A tyrosine, able both to pack with its ring and to hydrogen-bond with its hydroxyl, sits among the strands of the bacterial ATP synthase epsilon chain. Around it lie isoleucines, a leucine and several glutamates. This surface is the target for a 74-residue minibinder that meets it with two helices.

The target sequence: MAEAKKTIHLELITPSEIAIHRDVYSIIAPGIDGYLGILPGHTNLITSLKPGKLILKFGEEEKVLRIGSGYLEVTPAQVILLTEFVKVSEEEREEMEKWAIEYEPHE

The starting binder: MSKKKRRRIKLLDYTIERFKRLLSNLFEQVIEALEENGGDPYSKGTQKAIKFYLRAIDFYKKFIKKQKKKIKKA

The predicted pose of the binder on its target:
Amino acid sequence: MAEAKKTIHLELITPSEIAIHRDVYSIIAPGIDGYLGILPGHTNLITSLKPGKLILKFGEEEKVLRIGSGYLEVTPAQVILLTEFVKVSEEEREEMEKWAIEYEPHE
Amino acid sequence: MSKKKRRRIKLLDYTIERFKRLLSNLFEQVIEALEENGGDPYSKGTQKAIKFYLRAIDFYKKFIKKQKKKIKKA
């Protein structure tokens, strides 16, 4: 049986940058009505987010970020997360910068 | 213009595009709620959808204002 790892493309946008631009296995976000989980193939969804923890899984790793209020939109192509801020530890800041820049197409 | 400023302008344009799509989808949710509630705009379900839509517009305006402020500083 072939291993078929499905991912979802996440773009996390703050007023200053696209802070995350990366494929992940799952997203757990702090929705206004409670935490919600987004897996590949999730139906279309738009919901508001309250300040809280954003949990991303990729590979064997799980990253926990703190975000502000925002909105989450799930489409077949990708997940767009718009938030007022993202807070990460200094140890993870360099890794996060790698995620932010690689997607921008060059003209 | 600086490289940083050009990137922030591209971010603003991209963000506007994404918000336009999000707001259009939320407006459709208002229409759907209205239809599900017998065309009554004051029904609980329709009012919930309207409030969600209006809050998203307010968030968008504040978000874009912050982006424009950062462009001016770049």

Every structure here, and every gain, loss or tie, is a computational estimate rather than a measurement. The binder's second helix covers that tyrosine, Y71, while its first runs past the target's I18, I13, I80 and I46. Each variant is compared with the parent sequence, meaning the best design so far.

Would Y14->F help or hurt the interaction? The binder's Y14, on the first helix, hydrogen-bonds to the target's E11 and rests against I13. It is predicted to hurt badly, leaving no reliable binding arrangement. Phenylalanine keeps the ring but lacks the hydroxyl, which suggests that the bond to E11 matters.

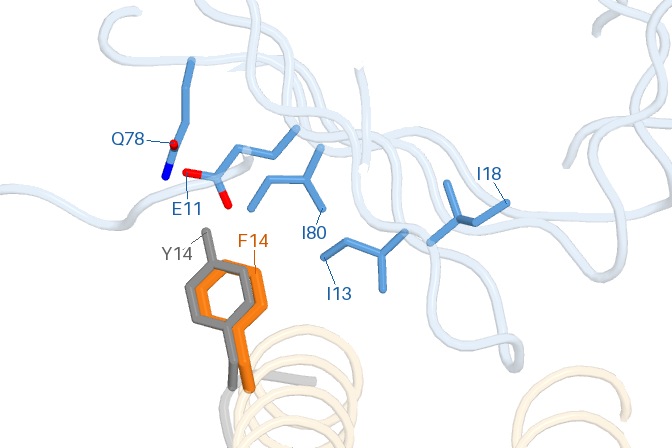
Y14->F, with the old side chain gray, the new one orange, and target residues including E11, I13 and I18 blue. In every panel, a dashed line is a polar contact in that particular model; the text counts only contacts that most of the models share.

Is R21->K expected to keep, gain or lose binding? This first-helix arginine only grazes the target's E73. The variant is likely to keep it, and the parent sequence stays. Lysine makes no lasting target contact, so there was probably little to lose.

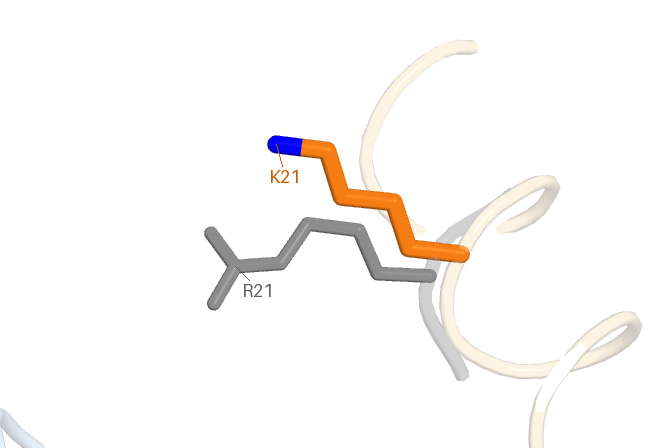
R21->K, with no target residue near enough to draw.

Up, down or flat: where does L26->F send predicted binding? The binder's L26 leans on the target's I46 from the first helix. Far down, with no convincing fit. The rigid aromatic ring may be too bulky for a spot that accommodates leucine.

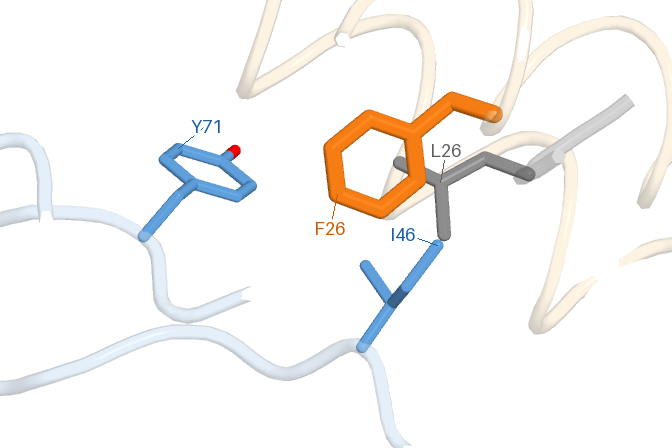
L26->F beside the target's I46 and Y71.

Is Y14->K an upgrade over the parent sequence? It puts a positive charge where the binder's tyrosine meets the target's E11 and I13. No, it is a large predicted downgrade, and the binder's placement becomes uncertain. Lysine could in principle pair with glutamate, but charge apparently cannot replace a ring tipped with a hydroxyl.

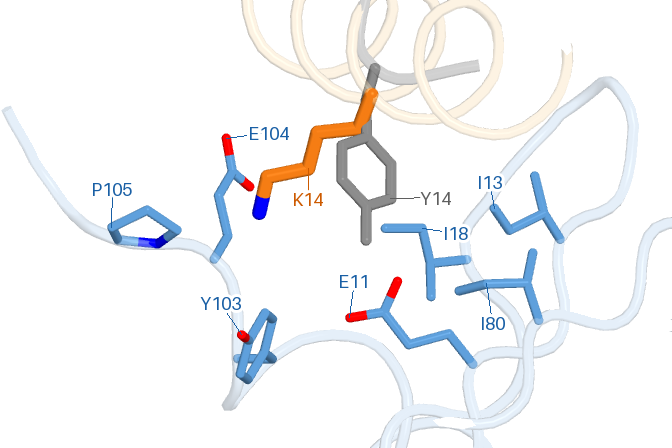
Y14->K laid onto the parent's pose, near the target's E11, I13 and I18.

Does F52->N help or hurt? On the second helix, F52 lies against the target's I46, T47, S48 and Y71. It hurts predicted binding severely, and no dependable complex emerges. Small, polar asparagine probably gives this patch too little nonpolar cover.

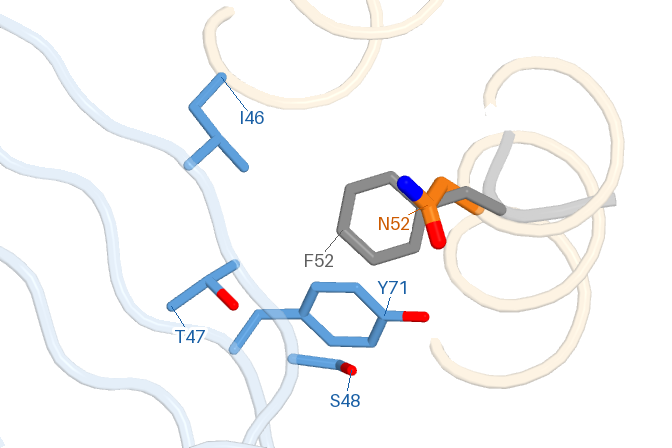
F52->N laid onto the parent's pose, with the target's I46, T47, S48 and Y71.

Should we expect K10->Q to keep, gain or lose binding? This first-helix lysine has no consistent partner on the target. The variant is likely to lose binding, and its position is unresolved. Contacts do not explain this, though removing a positive charge might weaken attraction to the acidic target.

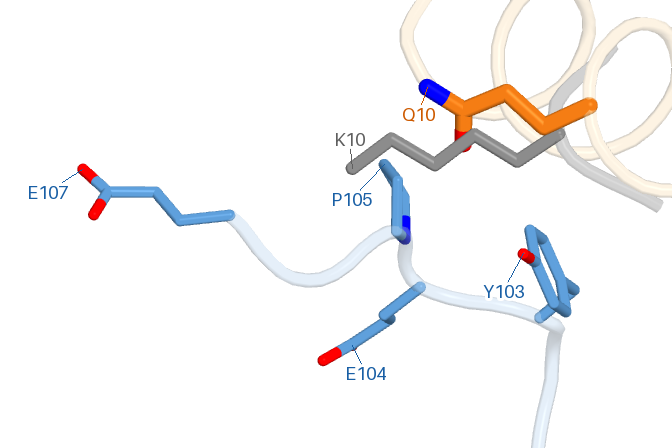
K10->Q near the target's Y103, E104, P105 and E107.

Does modelled binding go up, go down or stay flat with R18->Q? The binder's R18, on the first helix, lies across the target's I80. Down, without a well-defined complex. Glutamine is shorter and neutral, so lost reach or lost charge could be responsible.

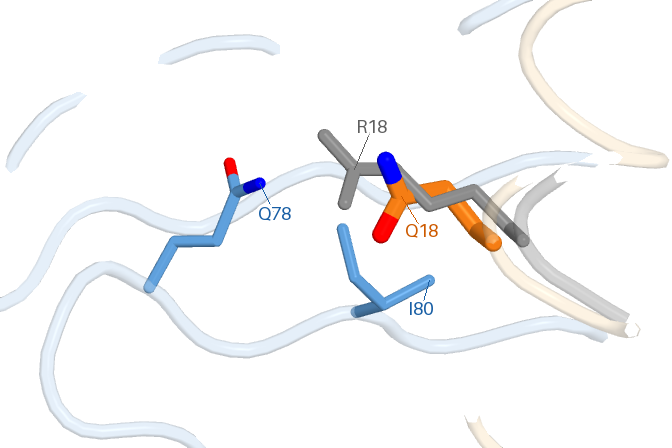
R18->Q laid onto the parent's pose, beside the target's Q78 and I80.

Is F52->L an upgrade? The edit replaces the binder's ring against the target's I46, T47, S48 and Y71 with a branched, nonpolar side chain. Yes, it is a large predicted upgrade, and this variant becomes the parent sequence. Leucine lets go of I46, keeps the other contacts and adds a backbone hydrogen bond with Y71. Given the result with asparagine, the position seems to need a hydrophobic group, and one more compact than phenylalanine may let the helix settle better.

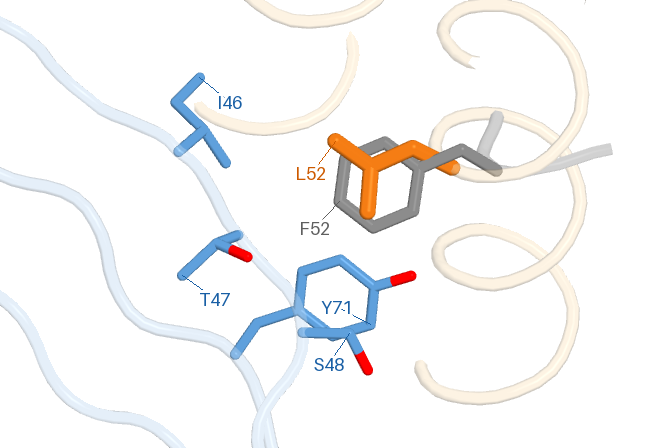
F52->L among the target's I46, T47, S48 and Y71.

Would Y14->R help or hurt? In the new parent sequence, Y14 hydrogen-bonds to the target's E11 and nestles against it, I13, I18 and Y103. The edit is predicted to hurt greatly, with no trustworthy placement. Arginine can donate hydrogen bonds, but probably cannot reproduce tyrosine's shape here.

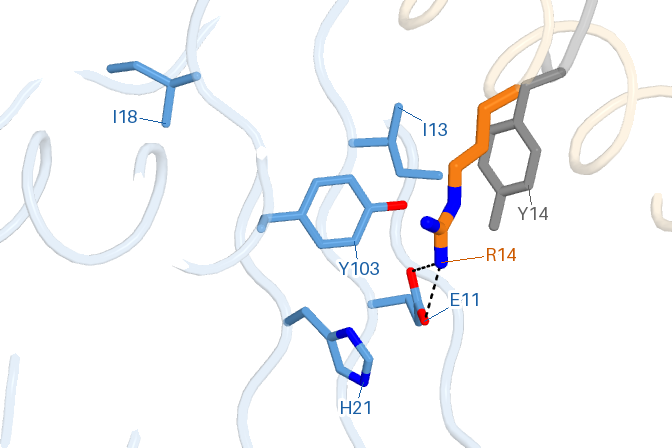
Y14->R near the target's E11, I13, I18 and Y103.

Is F59->D likely to keep, gain or lose binding? From the second helix, F59 covers the target's G70, Y71, L82 and T83. Expect a heavy loss, with no clear binding mode. Aspartate removes a broad nonpolar surface and would presumably bury a negative charge with nothing to balance it.

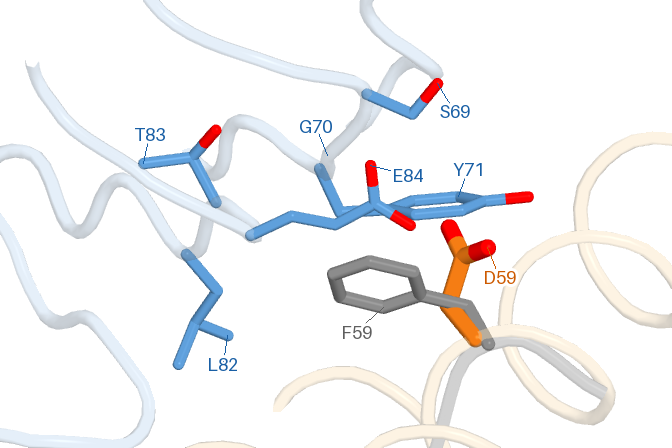
F59->D laid onto the parent's pose, with target residues including G70, Y71, L82 and T83.

Up, down or flat for F19->L? This first-helix phenylalanine touches the target's L82. Computed binding goes sharply down, and the binder finds no convincing seat. Leucine is still hydrophobic, but it may fall short of L82 or support the binder's own core less well.

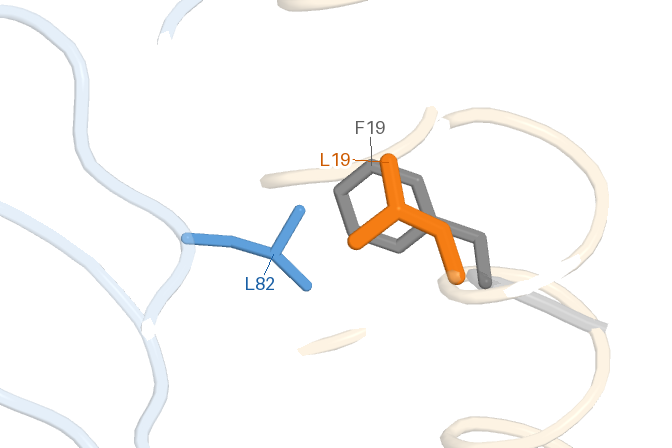
F19->L laid onto the parent's pose, beside the target's L82.

Is Y14->K an upgrade now that the binder carries L52? The tyrosine it replaces bonds to the target's E11 and also contacts I13, I18 and Y103. No, it is again a steep predicted downgrade with no settled arrangement. The edit on the other helix does not seem to make this tyrosine dispensable.

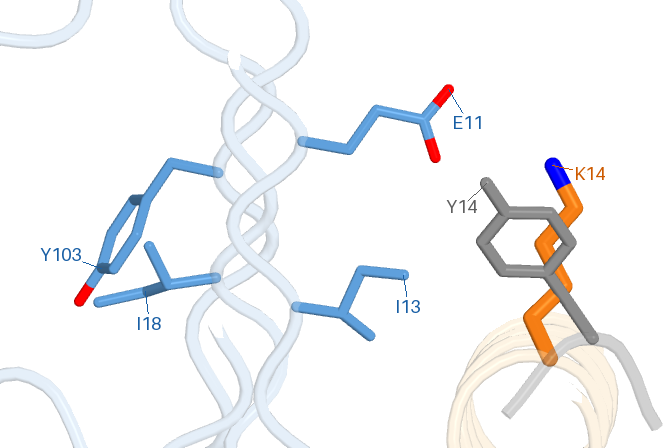
Y14->K with the target's E11, I13, I18 and Y103.

Would R55->Y help or hurt? On the second helix, R55 just brushes the target's I32 and Y71. It is predicted to help, and the edit joins L52 in the parent sequence. The new tyrosine only skims Y71, while the binder's L22 gains contact with the target's E73. Local contacts explain little, so the benefit may come from a small shift in how the helices sit.

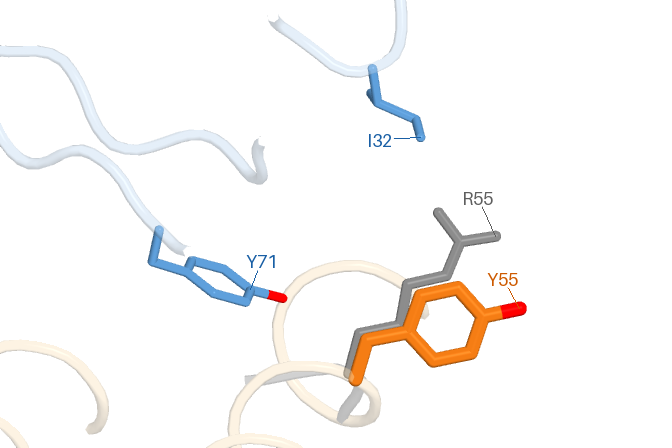
R55->Y near the target's I32 and Y71.

With L52 and Y55 in place, should Y14->R keep, gain or lose binding? Here the binder's Y14 bonds to the target's E11 and presses on I13 and I18. The variant is likely to lose a great deal, and no reliable complex appears. Together with phenylalanine and lysine, this suggests that the site needs both ring and hydroxyl.

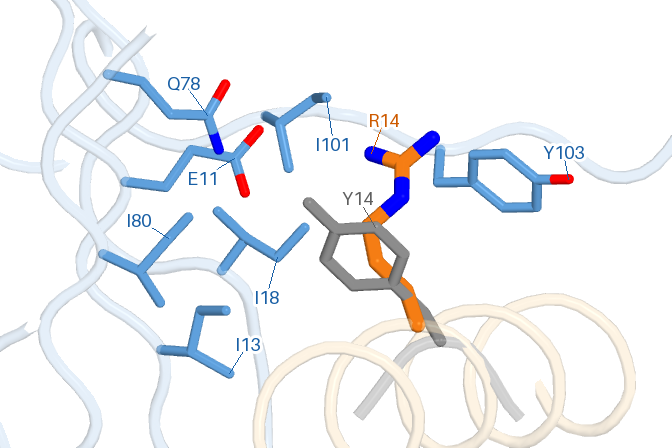
Y14->R laid onto the parent's pose, with target residues including E11, I13 and I18.

Does Q29->T move predicted binding up or down, or leave it flat? The first helix's Q29 makes only glancing contact with the target's I46. Flat, so the edit is not carried forward. Threonine has no steady partner. Elsewhere, the binder's R7, L11 and Y55 pick up the target's E104, Y103 and S48 respectively, a reminder that added contacts need not improve a design.

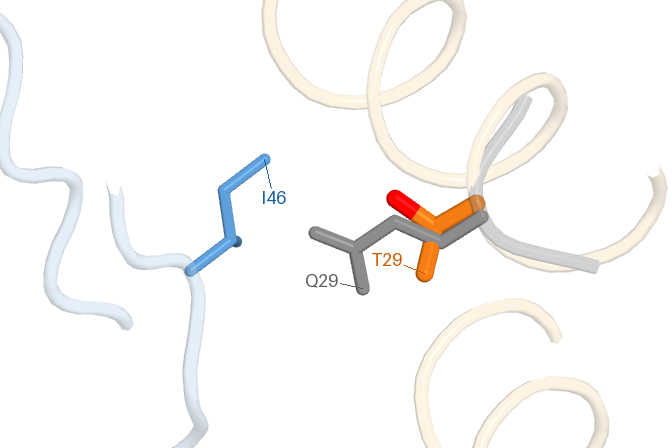
Q29->T beside the target's I46.

Is R6->K an upgrade over the parent sequence? Near the start of the first helix, R6 rests on the target's P105. No, it is a major predicted downgrade, leaving the binding geometry in doubt. The charge is unchanged, so arginine's longer reach or flat end group may be what suits the proline.

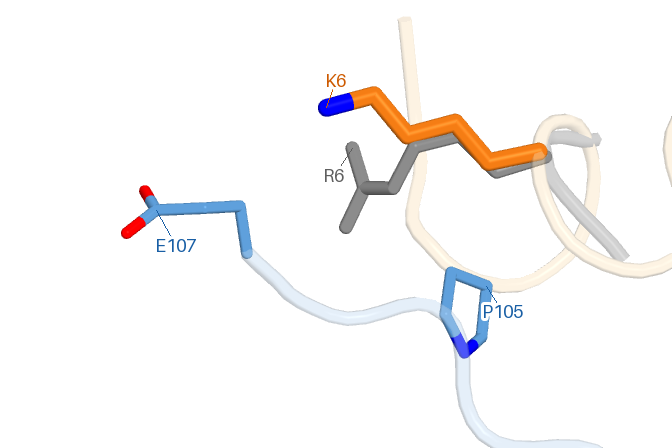
R6->K laid onto the parent's pose, near the target's P105 and E107.

The best design overall carries F52->L and R55->Y. It is predicted to bind far better than the start, with a confidently modelled interface.

Its sequence: MSKKKRRRIKLLDYTIERFKRLLSNLFEQVIEALEENGGDPYSKGTQKAIKLYLYAIDFYKKFIKKQKKKIKKA

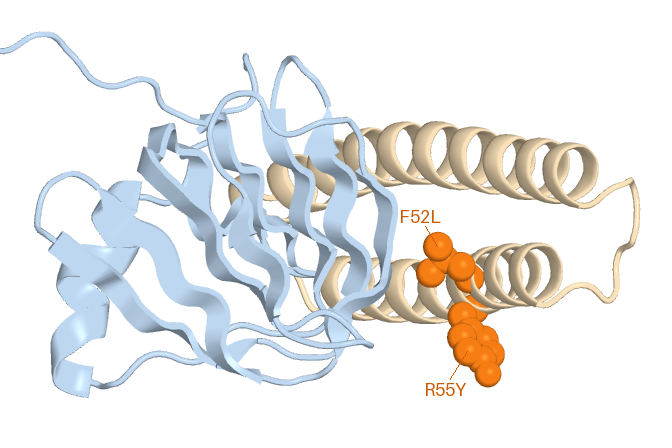
The final complex, with the target pale blue, the binder pale orange, and the side chains changed by F52->L and R55->Y as orange spheres.

So what does this target want? The predictions favor nonpolar cover around its Y71 and L82, sized to each binder position: leucine at 26 and 52, and phenylalanine at 19 and 59. They also favor tyrosine at 14, bonding to the target's E11 while covering I13 and I18, and tyrosine over arginine at the peripheral position 55. The binder's R6, K10 and R18 are worth keeping, and in the final model they lie against the target's P105, Y103 and I80 respectively.

Other modelled contacts are untested by edits. The binder's L22 and F63 extend the packing over the target's I46 and P15, its N25 hydrogen-bonds to the target's E73, and its K48 and K66 form salt bridges with the target's D33 and E84.

Binder positions 21 and 29 tolerate the edits tried. The predictions argue against small polar or acidic side chains in the nonpolar center, and against trading Y14 for a bare ring or a positive charge. They also discourage treating similar residues as interchangeable: the same phenylalanine-to-leucine edit is strongly favored at 52 and strongly disfavored at 19.